Biochemist: The target is the ABM domain-containing protein from Micrococcales. Residues are numbered sequentially along each chain.

Target sequence: MPQPDVTVVRVVPQPGRTEAVLAVMREVVPIIHEEDGNLLYTVNVEANGDIWFVEKWASREHADRHGRESSVIPILVERTTHLMQGPPEIHSLVPVPIGGAKGAL

Starting antibody Fv: VH: QVQLVESGGGLVKPGGSLRLSCVSSGFTERPKYLSWVRQAPGGGLEWVANIEYRYNIIYYVDSVKGRFTSSRDNTKNSLFLQLNSLRAEDTGIYYCTRTSDNTTNWGQGTLVTVSS VL: DVVLTQSPLSLPVILGQPASISCRSSQSLLRSNGNTYLNWFQQRPGQSPRRLIYKVSNRDSGVPERFSGSGSGTDFTLEISRVEAEDVGIYYCMQGLAMISTFGQGTKVEIK

Backbone model:
């Protein structure tokens, strides 16, 4: 039985460019929600303008396939890479559900 | 035991091409980054390509853009570097590197010599 | 491009004595997340480079306590508190801030 994957991604936009990145995300995130194995894909903004994605995939393989094969990745790379200070910071996590539904993503 | 093994180096004339390979084994974690780093005769180190693993976003040093292309075959745990339009200044030892959370591993390198 | 300048480029040392290597960056290596992306690498003769220090002052696993890193912004230092014979080699600083990393020129450490 495949285990769900939780992935947390932080991106650091160039000063003043957070809204430009969000504009691209508004276009592509609904498409990501339709991808095979996507269970959660959320966009969160830190007070300093950094953007955090909290993702849940049906398995690590689904998460990997998204990165390799998703039709939105070329779009994201082309439209947002120049808006960033550096590469995305990506954390692959093993969920440890505690306390029923409220302890699970 | 974890291991990175580069291959494909050799002697080539200016303007020629080579394809370097890096095969990884023994790792239990996915990498965050894969990279190619070269070391010139005399010791200088230069990052050639940095590959963000999840999205396969590839960043090249300016001196190789348009000439070098990196690619991967995940089913074979392999990273490749296609070297085209080689110049004498591309001569050096080419290392692949693999970065995970708090660790970075390097292969032993493969020698590329570009000479008439 | 982020340029790193090391000093000295050649460092003769005496066993058991301290040694120090400086690295200066052309721009701040501090990112808005509060981290400073300056690393130190060691390359022993005939070996591949290995990382000693990441994010200014954090030793990698298995790196002896005699190695320490310090600095902030644009100025950084690697110190060896008591040089041992195995410390011979070339030391490089490296920035991990930009999309593609860069190295300093290297400092060759050799026993007098």
């Amino acid at each position: 039985m495949p285990q769900p994957d939780v992935t947390v991604v932080r991106v650091v936009p160039q000063p003043g460019r957070t809204e430009a990145v969000l504009a691209v995300m508004r276009e592509v995130v609904p498409i990501i929600h339709e991808e095979d194995g996507n269970l959660l894909y959320t966009v969160n903004v830190e007070a300093n303008g950094d953007i955090w994605f909290v993702e849940k995939w049906a398995s690590r393989e689904h998460a990997d396939r998204h990165g390799r094969e998703s039709s939105v990745i070329p779009i994201l790379v082309e439209r947002t890479t120049h808006l960033m200070q550096g590469p995305p910071e990506i954390h692959s996590l093993v969920p440890v559900p505690i306390g029923g539904a409220k302890g699970a993503l | 035991q974890v291991q990175l093994v580069e291959s494909g180096g050799g002697l080539v004339k200016p303007g020629g091409s080579l394809r370097l390979s890096c095969v990884s084994s023994g790792f239990t974690e996915r990498p965050k980054y894969l990279s190619w780093v070269r070391q010139a005769p005399g010791g200088g180190l230069e990052w050639v390509a940095n590959i963000e693993y999840r999205y396969n976003i590839i960043y090249y040093v300016d001196s190789v853009k348009g000439r070098f292309t990196s690619s991967r075959d995940n089913t074979k745990n392999s990273l490749f570097l296609q070297l085209n339009s080689l110049r004498a200044e591309d001569t050096g030892i080419y290392y692949c590197t693999r970065t995970s959370d708090n660790t970075t591993n390097w292969g032993q390198g493969t020698l590329v010599t570009v000479s008439s | 491009d982020v340029v790193l300048t090391q000093s000295p480029l050649s460092l003769p040392v005496i066993l058991g004595q301290p040694a120090s290597i400086s690295c200066r960056s052309s721009q701040s290596l501090l990112r808005s997340n509060g981290n400073t992306y300056l690393n130190w690498f060691q390359q022993r003769p005939g070996q591949s480079p290995r990382r000693l220090i990441y994010k200014v002052s954090n030793r990698d696993s298995g790196v002896p306590e005699r190695f320490s890193g310090s600095g902030s912004g644009t100025d950084f230092t690697l110190e060896i508190s008591r040089v041992e014979a195995e410390d011979v080699g070339i030391y490089y600083c490296m920035q991990g801030l930009a999309m593609i990393s860069t190295f300093g020129q290297g400092t060759k450490v050799e026993i007098k």

Structures and outcomes here are all computed, from models and scores of the interface; nothing has been measured at the bench.

Biochemist: The first mutant pairs VH R30E with VH Y55H. R30, in CDR-H1, forms a salt bridge with target D64 and sits near the like charge of target R60. Y55, in CDR-H2, lies against target G67, I73 and I90. Do these edits hurt or help binding to the target?

Structural biologist: They hurt, by a large predicted margin, so the starting design remains the current lead. The model settles on no reliable placement for either new side chain, leaving no contacts to read. One plausible factor is charge: E30 would bring a negative group towards D64, which is also negative. The two edits can't be separated here.

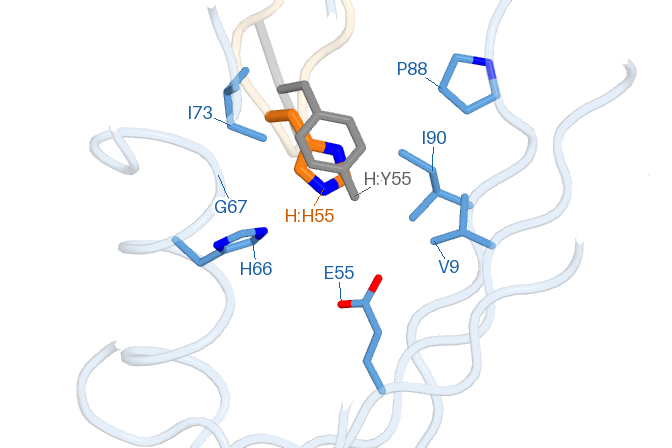
Close-up of VH Y55H, with the old side chain in gray, the new one in orange and target residues including G67, I73 and I90 in blue. These views use one predicted model apiece and draw its polar contacts as dashes; the discussion ignores those that don't recur across predictions.

Biochemist: Next, VH Y33W with VL M99F. Y33, in CDR-H1, rests on target P87 and hydrogen-bonds to the backbone of P88. M99, in CDR-L3, covers target T81, M84, G86 and P87. How do the edits change affinity?

Structural biologist: They probably raise it, so both carry forward into the current lead. W33 stays on P87 but gives up the bond to P88, while F99 covers the same four residues as M99. Elsewhere, VH R54 gains a hydrogen bond to target T7, and VL R31 loses its salt bridge with E89. My inference is that broad aromatic side chains suit this proline-containing surface, though the credit is shared.

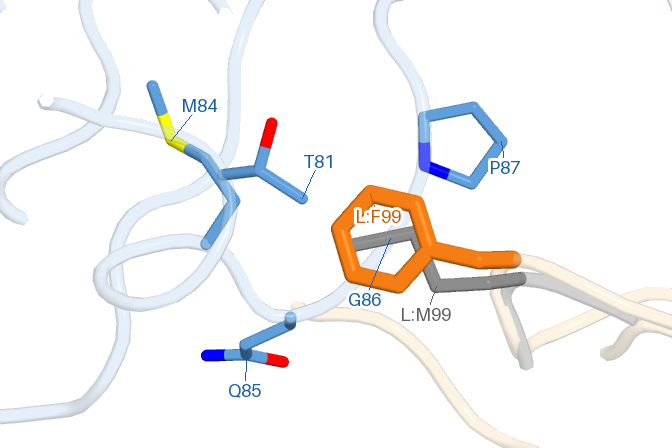
Close-up of VL M99F beside target T81, M84, Q85, G86 and P87.

Biochemist: Now VH K32M with VL F99Y. K32, in CDR-H1, hydrogen-bonds to the backbone of target I90; F99 covers T81, M84, G86 and P87. Would you call the result a stronger or weaker binder?

Structural biologist: Weaker, and by a lot, according to the predictions; the lead stands. M32 makes only slight contact with I90. Y99 gains hydrogen bonds to the backbone of T81 and G86 but leaves M84, and VH Y59 comes away from P87. A likely contributor is that methionine's nonpolar side chain can't replace lysine's hydrogen bond.

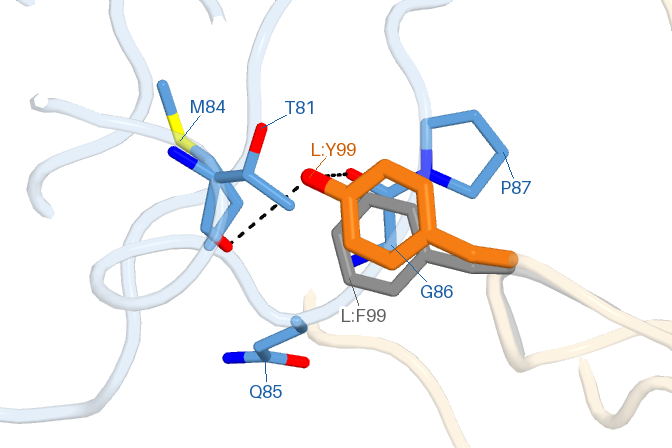
Close-up of VL F99Y beside target T81, M84, Q85, G86 and P87.

Biochemist: Take VH Y55Q with VL F99M. In the current lead, VH Y55 hydrogen-bonds to target E55 and lies against H66, G67, I73 and I90. F99 has the same four neighbors as before. Would these edits hurt how the binder sticks?

Structural biologist: Yes, they're predicted to hurt badly, and neither is kept. Q55 still touches I73 and I90 but loses H66, G67 and the bond to E55. M99 keeps all four of F99's neighbors. Glutamine has no aromatic ring to spread over this patch, which may matter, but the pair leaves the blame unassigned.

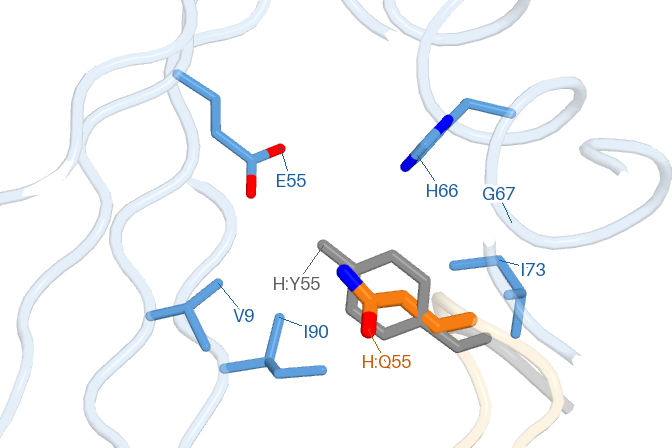
Close-up of VH Y55Q beside target V9, E55, H66, G67, I73 and I90.

Biochemist: The next mutant has VH E52L and VL A98N. E52, in CDR-H2, sits against target I90. A98, in CDR-L3, has only slight contact with Q85 and P87. Help or hurt?

Structural biologist: They help, in the predictions, and both edits join the current lead. L52 reaches P88 as well as I90, while N98 touches Q85 and P87 as lightly as A98 did. The likely reason is polarity: an uncharged, greasy leucine suits a proline and an isoleucine better than a charged glutamate. N98's share remains unknown.

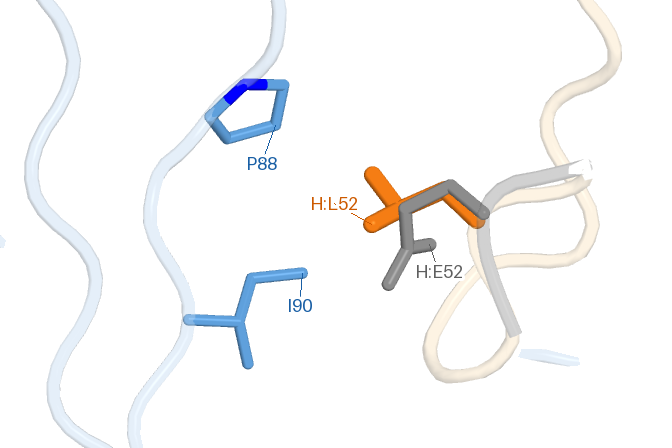
Close-up of VH E52L beside target P88 and I90.

Biochemist: Then VH L52R with VH Y55T. L52 covers P88 and I90; Y55 hydrogen-bonds to target E55 and lies on I73 and I90. How does affinity change?

Structural biologist: It probably drops sharply, so the lead is unchanged. R52 stays on I90 and hydrogen-bonds to the backbone of P88, but T55 touches only G67. The backbones of VH Y53 and R54 gain hydrogen bonds to target R68, while R54 loses its salt bridge with E55 and VH R72 nears the like charge of R68. Threonine is probably too small to replace tyrosine's coverage.

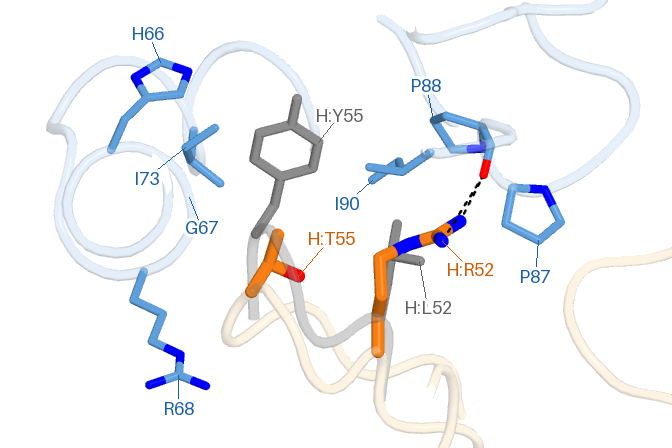
Close-up of VH L52R and VH Y55T beside target H66, G67, R68, I73, P87, P88 and I90.

Biochemist: Consider VH R54K with VL F99P. R54, in CDR-H2, hydrogen-bonds to T7, forms a salt bridge with E55 and lies against T7, A63 and I90. F99 now covers Q85 as well as T81, M84, G86 and P87. Stronger or weaker?

Structural biologist: Weaker, with a large predicted loss; neither edit is kept. K54 touches only I90, and P99 keeps only G86 and P87. VH I57 also loses I73, and VH Y59 loses P87. Proline is smaller than phenylalanine and has no aromatic ring, which probably explains the thinner coverage at 99, though K54 may share the blame.

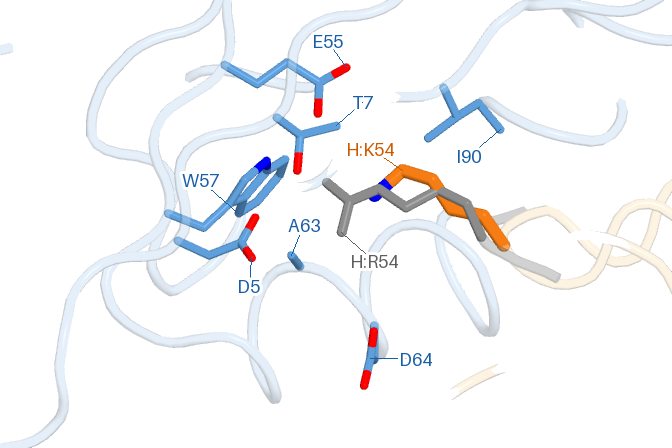
Close-up of VH R54K beside target D5, T7, E55, W57, A63, D64 and I90.

Biochemist: What about VH K32R with VH Y55I? K32 hydrogen-bonds to the backbone of I90. Y55 bonds to target E55 and covers I73 and I90. Would the edits hurt binding?

Structural biologist: Yes, a large loss is predicted, and the lead stays as it was. R32 keeps the bond to I90's backbone. I55 lies on G67 and I90 but loses I73 and the bond to E55. Isoleucine's side chain can't hydrogen-bond, a plausible part of the problem. The contacts point towards position 55 without proving it.

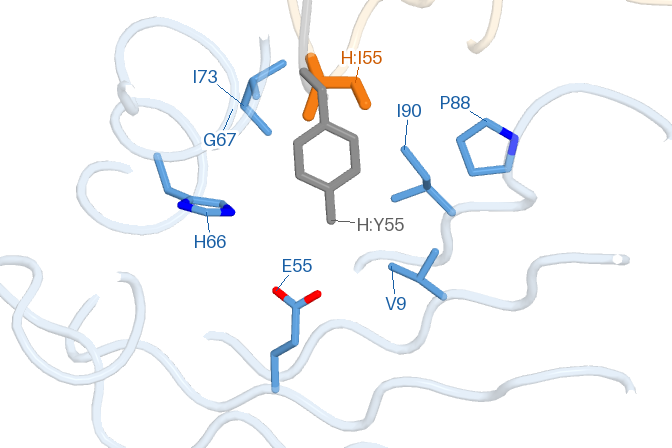
Close-up of VH Y55I beside target V9, E55, H66, G67, I73, P88 and I90.

Biochemist: Now VH R54T with VL N35D. R54 has its T7 hydrogen bond, its E55 salt bridge and its contacts with T7, A63 and I90. N35, in CDR-L1, touches E89 only slightly. Hurt or help?

Structural biologist: Neither, as far as the predictions can tell; the mutant is about level with the lead and isn't carried forward. T54 keeps only I90, and D35 has no lasting contact, while VH Y55 gains P88. The contacts don't explain why so much can go at position 54 with so little effect.

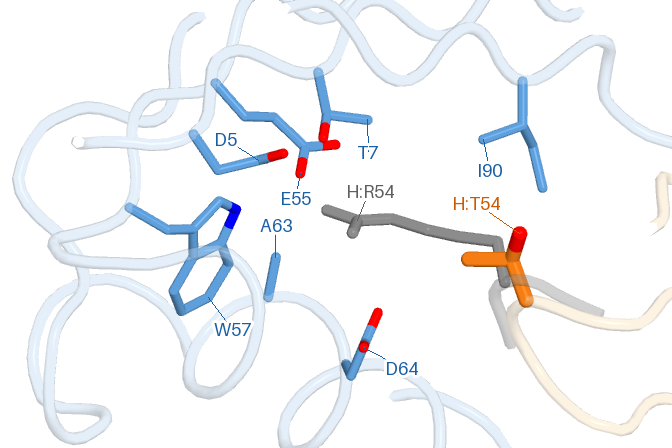
Close-up of VH R54T beside target D5, T7, E55, W57, A63, D64 and I90.

Biochemist: Next, VL S32T with VL N98R. S32, in CDR-L1, lightly touches V12, N48 and D50; N98 lightly touches Q85 and P87. How does affinity change?

Structural biologist: It's probably unchanged, so the lead keeps S32 and N98. T32 gains hydrogen bonds to Q85 through both its backbone and its side chain, and R98 touches the target as lightly as N98. The contacts don't show why the added bonds bring no predicted gain.

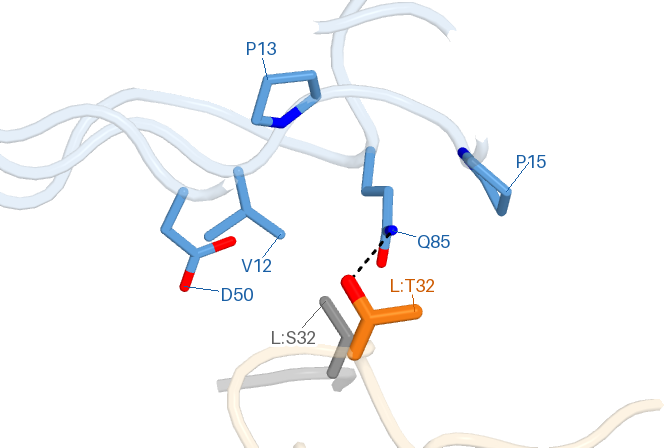
Close-up of VL S32T beside target V12, P13, P15, D50 and Q85.

Biochemist: Then VH R30K with VL L97T. R30 forms salt bridges with D5 and D64 and lies against R60, a like charge. L97, in CDR-L3, lightly touches Q85, G86 and P87. Is the result stronger or weaker?

Structural biologist: Stronger, by prediction, and both edits enter the current lead. K30 keeps the D64 salt bridge but not the one with D5, and its close approach to R60 is gone. T97 touches only Q85, lightly, and VL R31 leaves V12. Keeping a positive charge for D64 with less crowding from R60 may help, but L97T could contribute too.

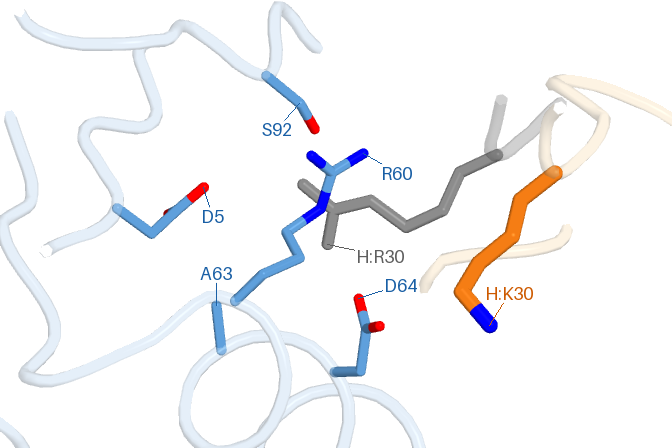
Close-up of VH R30K beside target D5, R60, A63, D64 and S92.

Biochemist: Try VH R54P with VH Y59N. R54 now has a salt bridge with E55, a hydrogen bond to the backbone of A63, and contact with A63 and I90. Y59, in CDR-H2, rests on P87. Would these edits hurt binding?

Structural biologist: Yes, severely, by prediction; the lead doesn't change. Neither new residue gets a dependable modelled position, so the contacts can't explain the loss. Missing charge at 54 isn't a sufficient answer, since the R54T mutant held level without it.

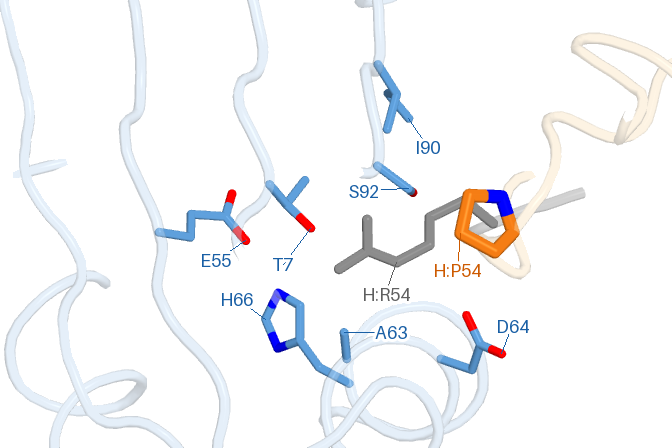
Close-up of VH R54P beside target T7, E55, A63, D64, H66, I90 and S92.

Biochemist: Here's VH Y55H with VH I57L. Y55 covers G67, I73 and I90; I57, in CDR-H2, lies against I73 and V77. Do they help or hurt?

Structural biologist: They hurt, with a large predicted drop, and are left out of the lead. H55 loses I73, while L57 trades V77 for P88. VH R54 gains salt bridges with D5 and D64 but leaves A63; VL R31 loses its salt bridge with E89, and VL F99 loses Q85. Histidine is smaller and more polar than tyrosine, perhaps a poorer match for I73, but I57L may also matter.

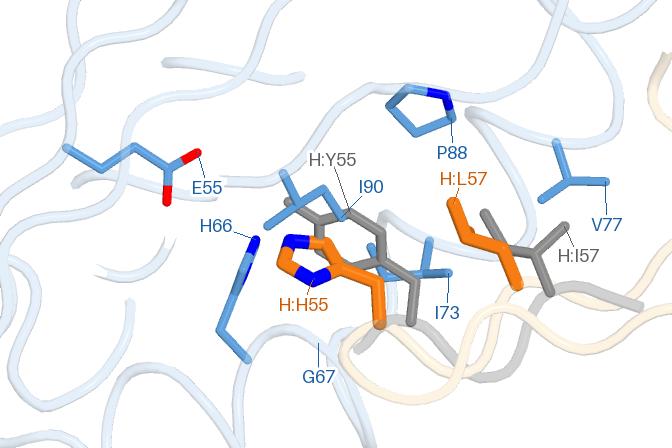
Close-up of VH Y55H and VH I57L beside target E55, H66, G67, I73, V77, P88 and I90.

Biochemist: Now VL N33P with VL F99W. N33, in CDR-L1, hydrogen-bonds to E89; F99 covers T81, M84, Q85, G86 and P87. What happens to affinity?

Structural biologist: It probably falls a long way, so the lead holds. P33 only brushes N48, and W99 keeps every neighbor except Q85. VH R54 also leaves A63. Proline's side chain can't make asparagine's hydrogen bond to E89, a likely contributor, but the larger ring at 99 isn't cleared.

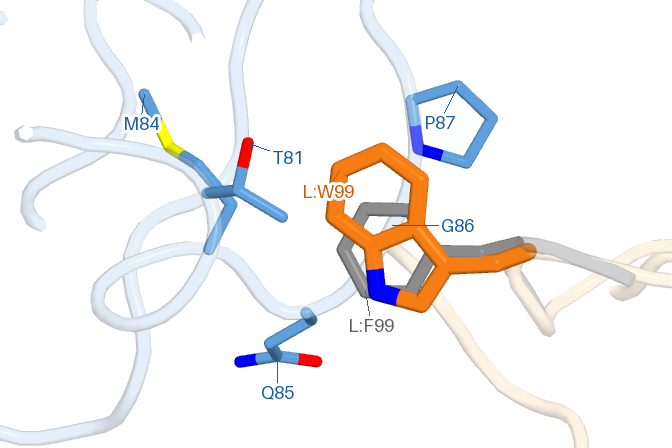
Close-up of VL F99W beside target T81, M84, Q85, G86 and P87.

Biochemist: Next is VH L52F with VH Y59F. L52 covers P88 and I90, and Y59 rests on P87. Stronger or weaker?

Structural biologist: Much weaker, the predictions say, and neither edit is adopted. F52 loses P88, and F59 loses P87, touching T81 only slightly. VH R54 gains a salt bridge with D64 but leaves A63; VL R31 loses E89, and VL F99 loses Q85. Phenylalanine's greater bulk may fit less well than leucine at 52, though the paired edit clouds that reading.

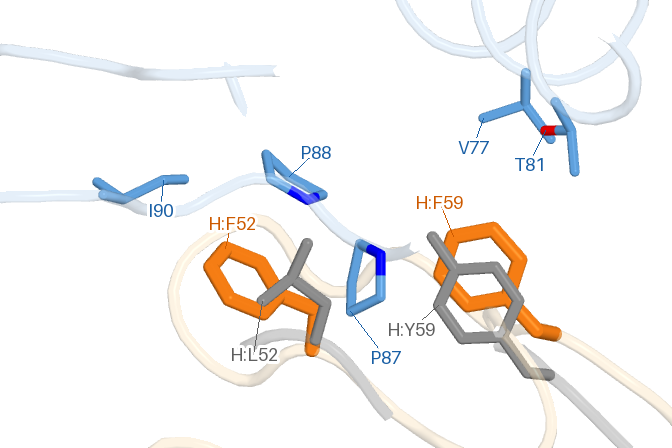
Close-up of VH L52F and VH Y59F beside target V77, T81, P87, P88 and I90.

Biochemist: Then VH Y55V with VL S32W. Y55 covers G67, I73 and I90; S32 now hydrogen-bonds to D50. Would this pair hurt binding?

Structural biologist: Yes, a large loss is predicted, and the lead survives intact. V55 still touches the same three residues. W32 covers V12 and Q85 but loses the bond to D50. VH R54 gains a salt bridge with D64, and VH N56 gains a backbone-to-backbone bond with G67; VH I57 loses I73, and VL R31 loses E89. Valine's smaller surface may be part of the cause, but the contacts don't settle it.

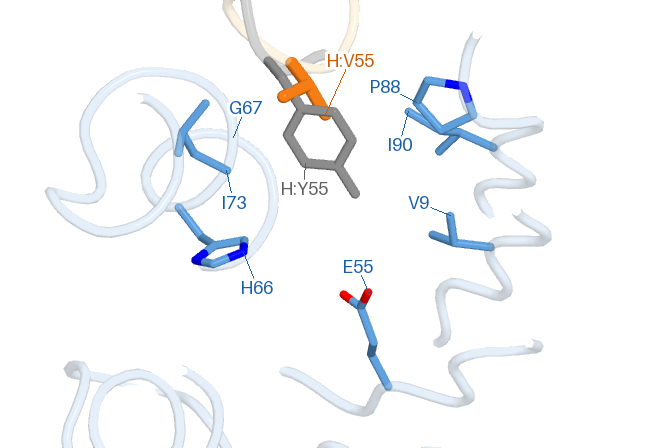
Close-up of VH Y55V beside target V9, E55, H66, G67, I73, P88 and I90.

Biochemist: Consider VH W33S with VL N98L. W33 rests on P87, which N98 touches lightly. Hurt or help?

Structural biologist: Hurt, and heavily, in the predictions, so W33 and N98 stay. S33 has no lasting contact, while L98 lightly touches Q85 and P87. VH L52 shifts from I90 towards P87, and VL R31 loses E89. Small, polar serine probably can't replace tryptophan's aromatic surface on P87.

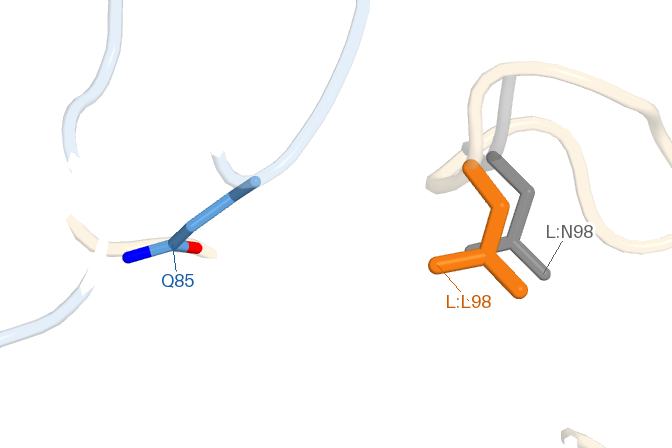
Close-up of VL N98L beside target Q85.

Biochemist: And VH R54L with VH Y55H? R54 has its E55 salt bridge, its bond to the backbone of A63, and its contact with A63 and I90. Y55 covers G67, I73 and I90. How does affinity change?

Structural biologist: It probably falls steeply, and neither edit is kept. L54 retains only I90, H55 touches the same three residues as Y55, and VH K30 moves near the like charge of R60. Leucine can't form the salt bridge, but neither could threonine at 54, so the contacts don't fully explain the loss.

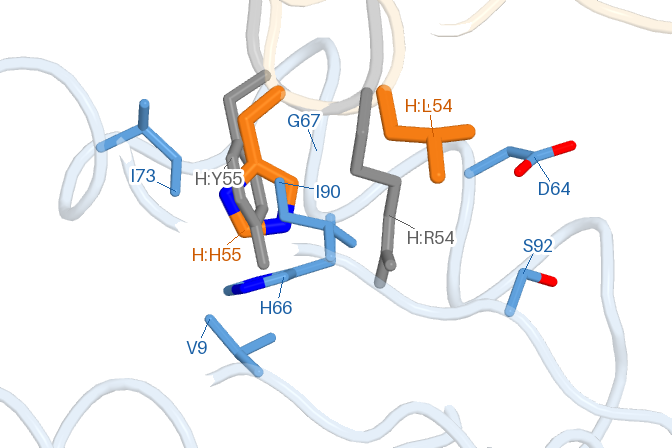
Close-up of VH R54L and VH Y55H beside target V9, D64, H66, G67, I73, I90 and S92.

Biochemist: Which design comes out on top overall?

Structural biologist: The one reached with VH R30K and VL L97T. It also carries VH Y33W and E52L, and VL A98N and M99F. It's predicted to bind far better than the start.

Final design: VH: QVQLVESGGGLVKPGGSLRLSCVSSGFTEKPKWLSWVRQAPGGGLEWVANILYRYNIIYYVDSVKGRFTSSRDNTKNSLFLQLNSLRAEDTGIYYCTRTSDNTTNWGQGTLVTVSS VL: DVVLTQSPLSLPVILGQPASISCRSSQSLLRSNGNTYLNWFQQRPGQSPRRLIYKVSNRDSGVPERFSGSGSGTDFTLEISRVEAEDVGIYYCMQGTNFISTFGQGTKVEIK

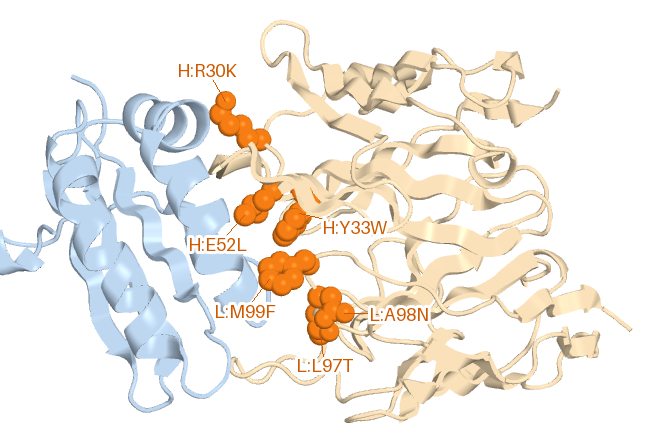
The whole final complex, with the target in pale blue, the binder in pale orange and the side chains that differ from the start as orange spheres.

Biochemist: So what does this target want from a binder?

Structural biologist: The predictions favor a tyrosine at VH 55, over target G67, I73 and I90. Histidine, glutamine, threonine, isoleucine and valine all appear in much weaker mutants, though always beside another edit. Around P87, they favor tryptophan at VH 33, tyrosine at VH 59 and phenylalanine at VL 99. Aromaticity alone isn't enough, since tyrosine and tryptophan at VL 99 and phenylalanine at VH 59 all came with large losses.

At VH 52, leucine suits P88 and I90; glutamate, arginine and phenylalanine fare worse in their pairs. Isoleucine at VH 57 is worth keeping beside I73 and V77. Charge matters at VH 30, where a positive side chain faces D64 and a negative one is best avoided. At VH 32, a side chain that can hydrogen-bond to I90's backbone looks useful, though arginine's value is unresolved.

VH R54 makes many contacts, yet threonine there is about level, while lysine, proline and leucine sit in poor pairs. On the light chain, asparagine at 33 and serine at 32 offer hydrogen bonds to E89 and D50; threonine at 32 seems tolerated. VL 97 and 98 touch the target lightly, so their own effects remain unclear. Proline deserves caution: at VH 54, VL 33 and VL 99, it appears only in mutants with large predicted losses.